# Designing a minibinder for a methyltransferase domain-containing protein

The target is a methyltransferase domain-containing protein.

Target sequence: MLREFLRSPADIGAVAPSSPKLAAAVTAPVPELGDPVVVELGPGTGVVTSIIEEQLSGRGRQLAIEANPRLADQLRWRCRKVEVLHADASALPQLLTERGLEKADVVVSGLPWASFSNDVQREILSAVSHVLAPDGAFTTFGYVHALRLSSALRFRELLHSTFEEVVPGRTVWRNLPPALVYHARRPRTTASHREAVVPASRASEGVADATTVG

Starting binder: DDDFRREFTRFLRLFLREVRRSGNASDLFSSRGSPLLRELRSFFRRNGYSEEDLEEFMDGLRSAR

A model of the two together, with the target as the first chain:
């Protein structure tokens, strides 16, 4: 609710629905063709959920994972064609296996990463990494005013250690609060996690220096 | 840094408080010369954001619910 929104800078956007601009940015990787498996983590009020449903137009599979039972029920009423699962995002590999699915082609996250402990961030990103197809895409976002919080910086470091490619998109200013979308691809294997090129602590903009840093 | 986050959070709290009070934030910018709009423009300039960024942000505020 709005009262809870005013309590913490990290939570300012937790109660606000995603704008159409933000929804378009995070759903950009959803294929226009084929039968993709698309998973949404933390769908909230369902703005992004509705955009994914429209993009798929009955193709593939769409799963929305919501830990809050009331929000999950509300989402089922709003998006009657979408499979809404009341579950923790960390259970994602098990949820796919139970449905006869091996991998997700796209995972879209509306989760409030900056509000999570390091352990929770790691657990959920590990689950995403496990299920994301080698050529799949993971998108998520952080709020611009909160990107310099330690929890947000830890999340950015975890993204780079989990995925071979992490690219920030343009800031979505037509969103309240404004948001920065991360696009991540090519989840690292267990061995490749140790070879992450740019720890956040070493580089303010060091992704560009990966070849010289080695 | 702390100054950026603190200042941006102040603006965001003002805007969200107004949405709660009146249903949107457009009344805060009812005049082009409003002191709040001048402060916001100055904030964007100081942080290297473009006029197009500011206009996009303002469009979002006018559409907020």
């Amino acid at each position: 609710m709005l009262r809870e929104f005013l309590r913490s800078p990290a939570d300012i956007g937790a109660v606000a629905p995603s704008s159409p601009k933000l929804a378009a940015a995070v759903t950009a990787p959803v294929p226009e063709l084929g039968d993709p498996v698309v998973v949404e983590l933390g769908p909230g009020t369902g703005v992004v959920t509705s955009i994914i449903e429209e993009q798929l137009s009955g193709r593939g599979r769409q799963l929305a994972i919501e830990a809050n039972p009331r929000l999950a029920d509300q989402l089922r009423w709003r998006c009657r064609k979408v499979e809404v699962l009341h579950a923790d995002a960390s259970a994602l590999p098990q949820l796919l296996t139970e449905r006869g699915l091996e991998k997700a082609d796209v995972v879209v996250s509306g989760l409030p990463w900056a509000s999570f402990s390091n352990d929770v961030q790691r657990e959920i990103l590990s689950a995403v990494s496990h299920v994301l197809a080698p050529d799949g895409a993971f998108t998520t976002f952080g709020y611009v005013h909160a990107l310099r919080l330690s929890s947000a910086l830890r999340f950015r470091e975890l993204l780079h250690s989990t995925f071979e490619e992490v690219v920030p998109g343009r800031t979505v200013w037509r969103n309240l609060p404004p948001a920065l979308v991360y696009h991540a691809r090519r989840p690292r294997t267990t061995a490749s996690h140790r070879e992450a090129v740019v720890p956040a602590s070493r580089a303010s903009e060091g992704v560009a220096d990966a070849t010289t840093v080695g | 840094d702390d100054d950026f986050r603190r200042e941006f959070t102040r603006f965001l709290r003002l805007f969200l408080r107004e949405v709660r009070r009146s249903g949107n934030a457009s009344d805060l910018f009812s005049s082009r010369g409003s002191p709040l709009l001048r402060e916001l423009r100055s904030f964007f300039r100081r942080n290297g954001y473009s006029e197009e960024d500011l206009e996009e942000f303002m469009d979002g505020l006018r559409s907020a619910r």

All structures and binding changes here are computed rather than measured, and come from a model that evaluates predicted interfaces.

## 1. Position 1

What happens if the binder changes from D to W at position 1?

Result: The mutation is predicted to diminish binding and is dropped. D1, in the binder's opening loop, only grazes target R148, and W1 cannot be placed reliably. A negative charge may suit that arginine better than a bulky ring does.

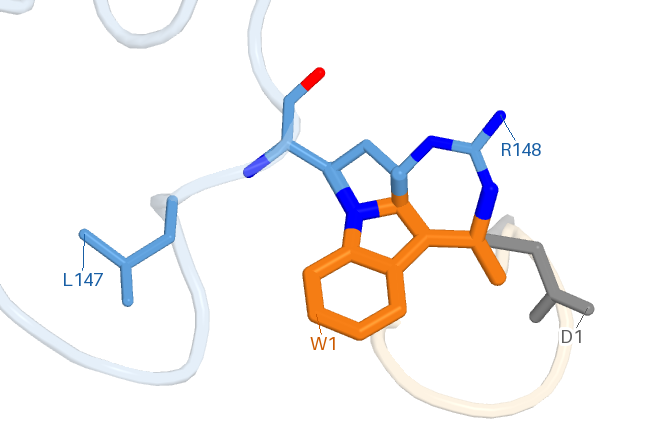
D to W at position 1, with the old side chain in gray, the new one in orange and target L147 and R148 in blue. These views use one predicted model apiece and draw its polar contacts as dashes; the text goes by what most predictions agree on, which may be fewer bonds.

## 2. Position 4

How does F to Y at position 4, in the first helix, fare?

Result: It is predicted to boost binding, and this candidate becomes the working design. F4 rests against target V144 and R148, whereas Y4 only brushes target V144 and H145. Tyrosine keeps the ring and adds a hydroxyl, but these lighter contacts do not explain the gain.

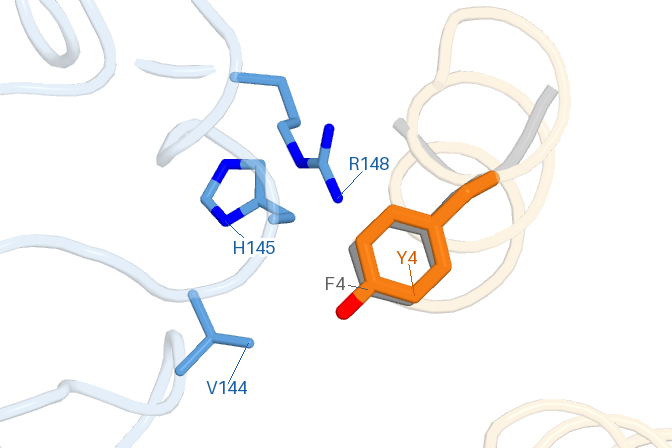
F to Y at position 4, beside target V144, H145 and R148.

## 3. Positions 56 and 59

What about E to K at position 56 with D to E at position 59, both in the third helix?

Result: The pair is predicted to be very harmful and is discarded. Binder E56 lies against target W173 and R174 and hydrogen-bonds to the W173 backbone, while D59 forms a salt bridge with R174. The candidate has no dependable placement. Lysine might repel the arginine, though the two mutations are not tested separately.

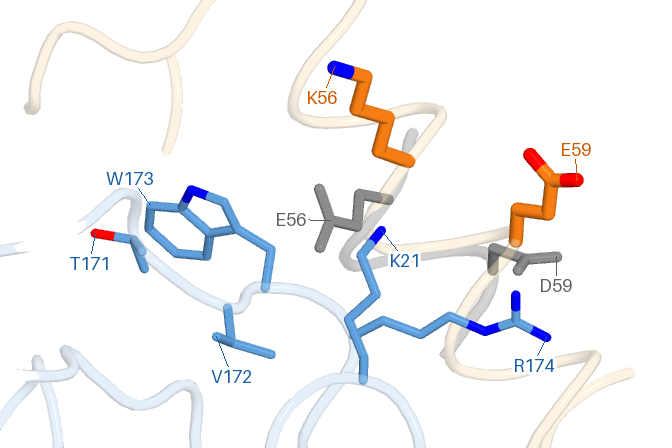
E to K at position 56 and D to E at position 59, overlaid on the earlier pose near target W173 and R174.

## 4. Positions 4 and 63

What follows from Y to K at position 4 with S to D at position 63?

Result: Together they are predicted to diminish binding sharply, so the working design stands. Y4 lightly touches target V144 and H145, and S63, in the third helix, grazes target R174. Neither replacement is placed with confidence. Losing the ring at position 4 is one possible cause, but either mutation could contribute.

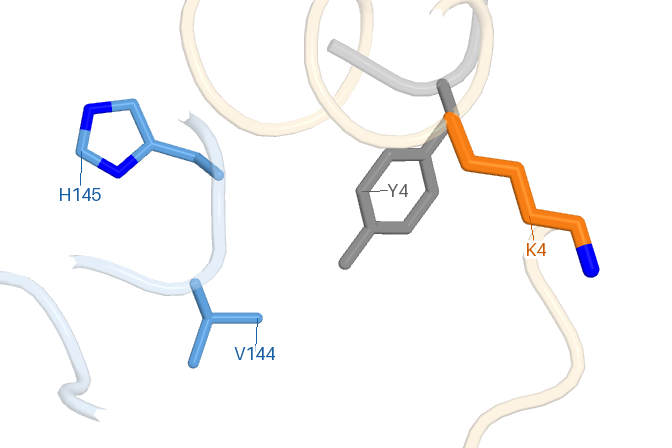
Y to K at position 4, overlaid on the earlier pose near target V144 and H145.

## 5. Position 60

How does the third helix respond to G to Q at position 60?

Result: This is predicted to be very harmful, and glycine stays. G60 just reaches target R174, and the model cannot settle where Q60 sits. Having no side chain, glycine may let the helix approach the target loop more closely than glutamine allows.

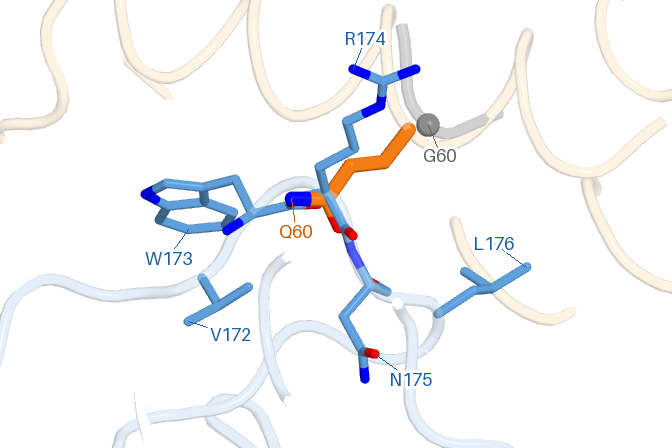
G to Q at position 60, superimposed on the earlier pose beside target W173, R174 and L176.

## 6. Position 8

What does F to M at position 8 do?

Result: It is predicted to diminish binding greatly and is not kept. From the first helix, F8 nestles against target V144, H145 and P178, while the contacts of M8 are uncertain. Methionine is also hydrophobic, but its flexible chain probably substitutes poorly for a broad, rigid ring.

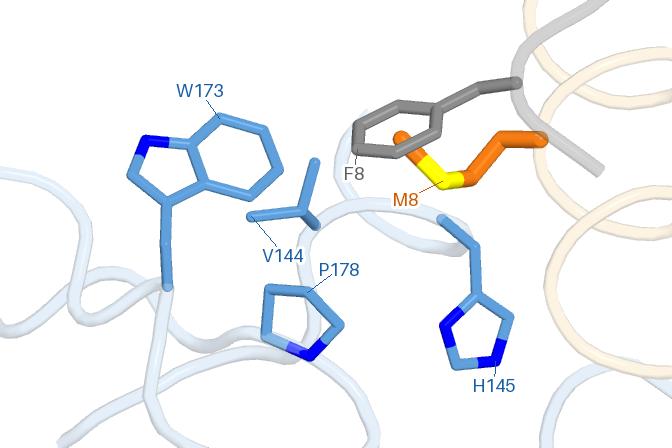
F to M at position 8, with target V144, H145, W173 and P178.

## 7. Positions 16 and 53

What if L to Q at position 16 accompanies D to N at position 53?

Result: The combination is predicted to be very harmful and is set aside. L16, in the first helix, meets target L176. D53, in the third, touches and hydrogen-bonds to target W173. Neither new residue has a reliable placement. Making a hydrophobic contact polar could hurt, as could neutralizing a charged hydrogen-bond acceptor.

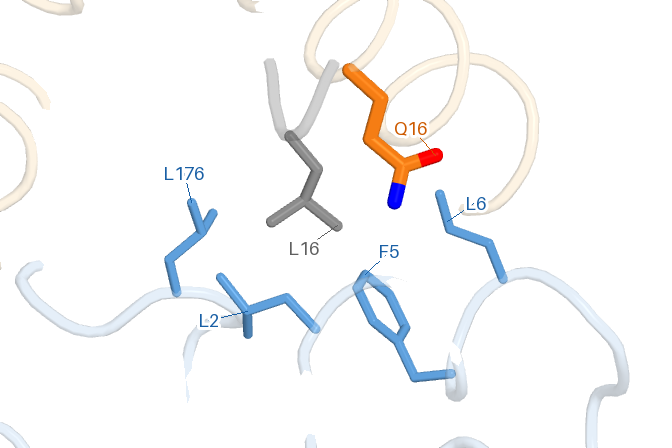
L to Q at position 16, overlaid on the earlier pose near target L2, F5, L6 and L176.

## 8. Positions 16 and 53

How do L to F at position 16 and D to E at position 53 compare with the working design?

Result: They are predicted to diminish binding severely, so L16 and D53 remain. Their contacts with target L176 and W173 give way to an uncertain arrangement. Both mutations preserve the general chemistry while adding size, which suggests that fit matters at one or both sites.

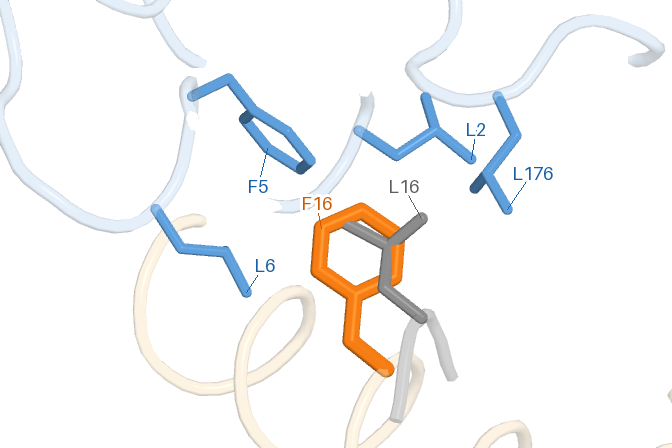
L to F at position 16, superimposed on the earlier pose near target L2, F5, L6 and L176.

## 9. Position 44

What comes of F to I at position 44, in the second helix?

Result: The mutation is predicted to be very harmful and is rejected. F44 leans against target W173, but I44 cannot be confidently located at the interface. A shorter, branched side chain may lack the reach and flat surface needed to meet the tryptophan.

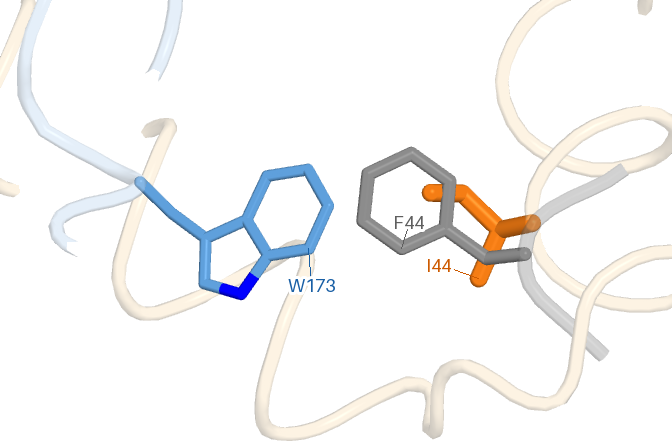
F to I at position 44, overlaid on the earlier pose beside target W173.

## 10. Position 12

What is the effect of L to I at position 12, in the first helix?

Result: Predicted to be helpful, it joins the working design. The binder residue contacts target H145 and P177 both before and after. Isoleucine branches closer to the backbone and might fit this surface better, but the unchanged partners leave the gain unexplained.

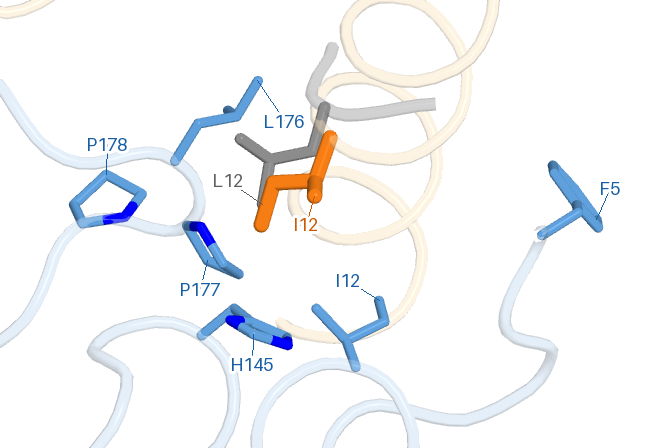
L to I at binder position 12, with target H145, L176, P177 and P178.

## 11. Position 53

How does D to Y at position 53 turn out?

Result: It is predicted to diminish binding sharply, and aspartate stays. D53 hydrogen-bonds to target W173 and sits against it, whereas Y53 has no trustworthy placement. A short, charged acceptor may fit best here. That would also agree with the asparagine and glutamate candidates, although each carries a second mutation.

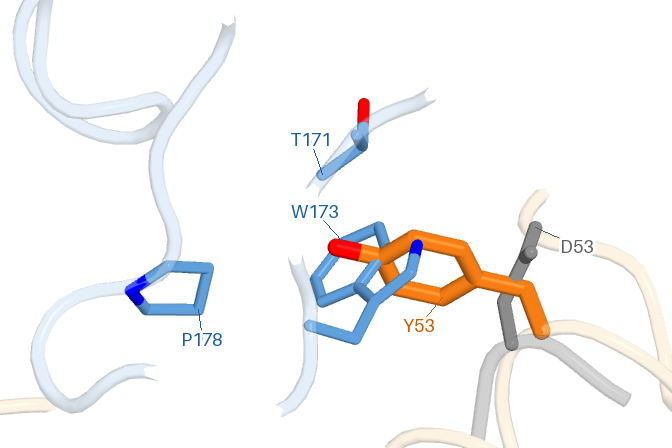
D to Y at position 53, superimposed on the earlier pose near target T171, W173 and P178.

## 12. Positions 13 and 63

What happens with R to N at position 13 and S to E at position 63?

Result: The pair is predicted to boost binding, and both mutations are carried forward. In the first helix, R13 hydrogen-bonds to the backbone of target L6, while N13 only skims target R3 and L6. At position 63, a hydrogen bond with target R174 becomes a salt bridge. Binder L16 also gains contact with target L2. The new charge pairing is a plausible contributor, but neither mutation can take sole credit.

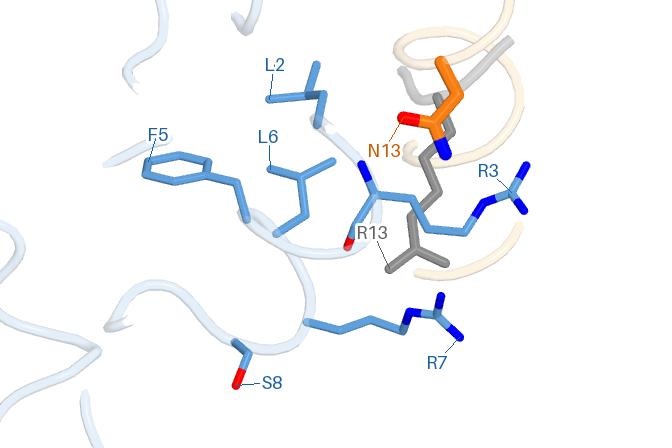
R to N at position 13, near target L2, R3 and L6.

## 13. Position 8

What does F to M at position 8 do in the present working design?

Result: Methionine is again predicted to be harmful, though less severely, and F8 stays. M8 keeps the ring's contacts with target V144, H145 and W173 but loses P178. Elsewhere, binder A64 gains target L176, and binder Y4 loses target H145. The ring may help organize the packing around it.

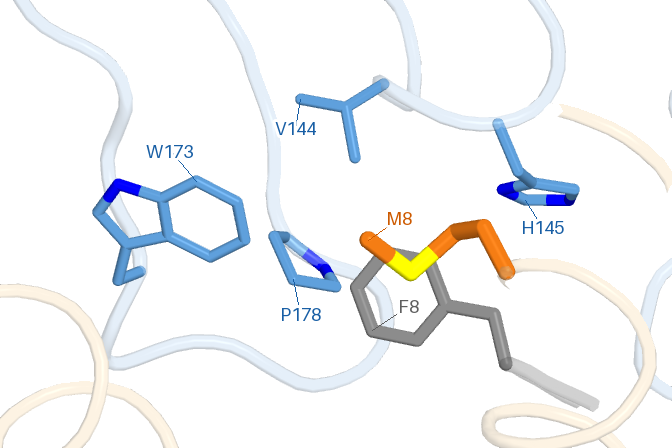
F to M at position 8, among target V144, H145, W173 and P178.

## 14. Position 63

What about E to K at position 63?

Result: This mutation is predicted to diminish binding greatly and is discarded. The salt bridge with target R174 disappears, and K63 finds no consistent partner. Binder F8, L16 and E56 also lose their packing with target P178, L2 and R174, respectively. Replacing attraction with repulsion beside the arginine probably unsettles the wider interface.

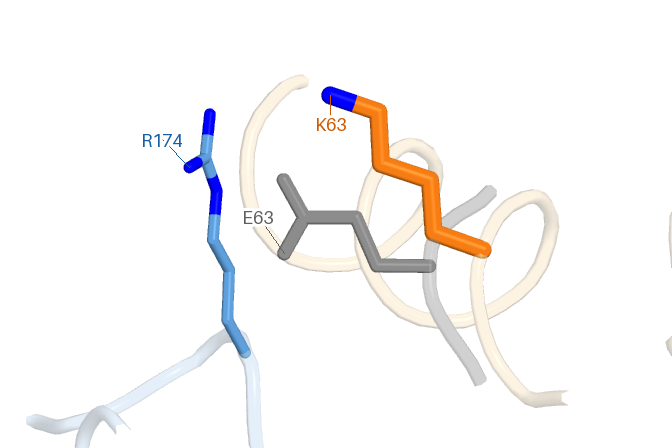
E to K at position 63, beside target R174.

## 15. Position 56

How does E to W at position 56 fare?

Result: It is predicted to be very harmful, leaving the working design unchanged. E56 now forms a salt bridge with target R170 and rests against W173 and R174, while the location of W56 is unresolved. Like lysine earlier, tryptophan removes a negative charge that seems well suited to these arginines.

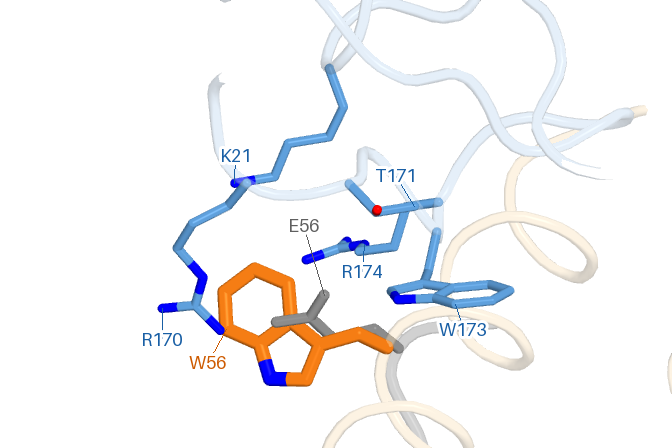
E to W at position 56, overlaid on the earlier pose near target R170, W173 and R174.

## 16. Positions 5 and 59

What if R to H at position 5 is paired with D to E at position 59?

Result: The mutations are predicted to be helpful together, and both enter the working design. In the first helix, H5 keeps the contact R5 makes with target L149 and adds a hydrogen bond to the backbone of target H145. E59 lies against target R174, which D59 by now only brushes. Binder F8 loses target P178. Histidine's compact polar ring, glutamate's longer reach or both could account for the gain.

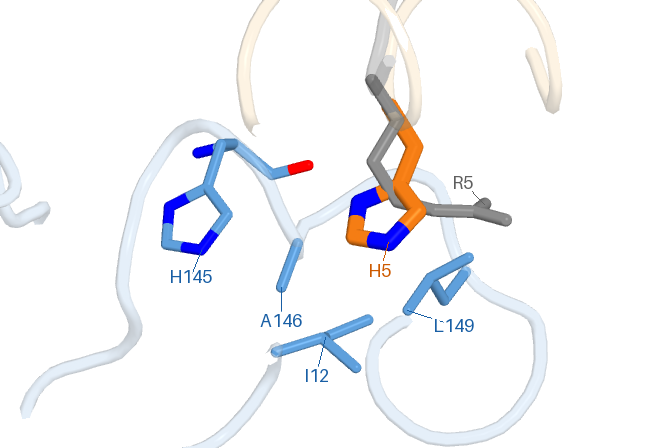
R to H at position 5, with target H145, A146 and L149.

## 17. Positions 8 and 13

What comes of F to M at position 8 with N to S at position 13?

Result: The pair is predicted to diminish binding and is not adopted. M8 retains target H145 and W173 but trades V144 for P178. N13 now touches target A10 and hydrogen-bonds to its backbone, whereas S13 merely grazes target P9 and I12. Binder I12 gains target P178, and binder Y4 again loses target H145. Either mutation could be responsible, though methionine fares worse with or without the P178 contact, which points to the missing ring.

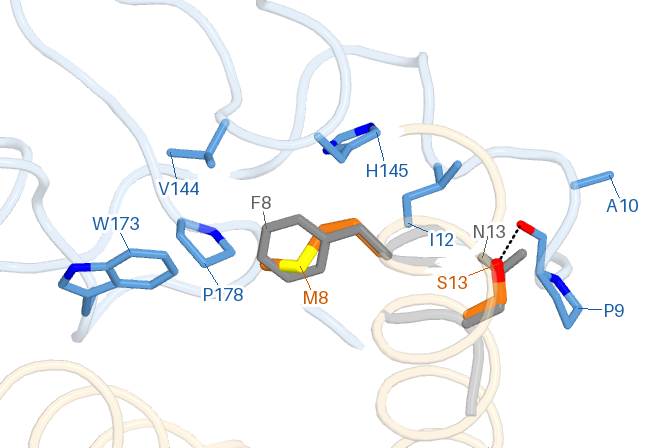
F to M at position 8 and N to S at position 13, near target P9, A10, V144, H145, W173 and P178.

## The best design

Candidate 16 is the best overall and is predicted to bind far better than the starting binder, with a confidently modelled interface. It carries F to Y at position 4, R to H at position 5, L to I at position 12, R to N at position 13, D to E at position 59 and S to E at position 63.

Final binder: DDDYHREFTRFINLFLREVRRSGNASDLFSSRGSPLLRELRSFFRRNGYSEEDLEEFMEGLREAR

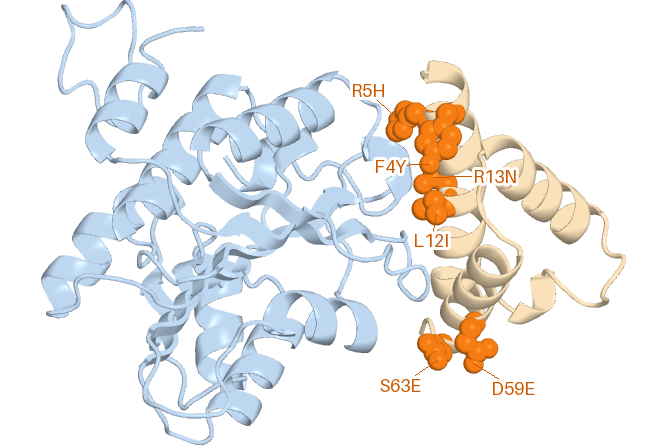
The whole final complex, with the target in pale blue, the binder in pale orange and side chains that differ from the start as orange spheres.

## What this target wants

The predictions favor a binder that surrounds the target loop from W173 to P178. Aromatic binder residues F8, F44, Y49 and F57 gather around target W173, with the short acid D53 supplying a hydrogen bond. Hydrophobic F15, L16, L61 and A64 cover target L176. Acidic E56, E59 and E63 meet target R174, and glycine is preferred to glutamine at nearby position 60.

Around target V144 to L149, the predictions favor binder D1 beside target R148, rings at positions 4 and 8, and isoleucine at position 12. Binder H5 and N13 add hydrogen bonds to the target backbone, although each arrives as part of a pair.

The models argue against lysine near target R174, giving up the rings at positions 8 and 44, and replacing the acids at positions 1, 53 or 56 with bulky aromatics. Leucine is the safest choice seen at position 16, though its alternatives appear only in paired mutations.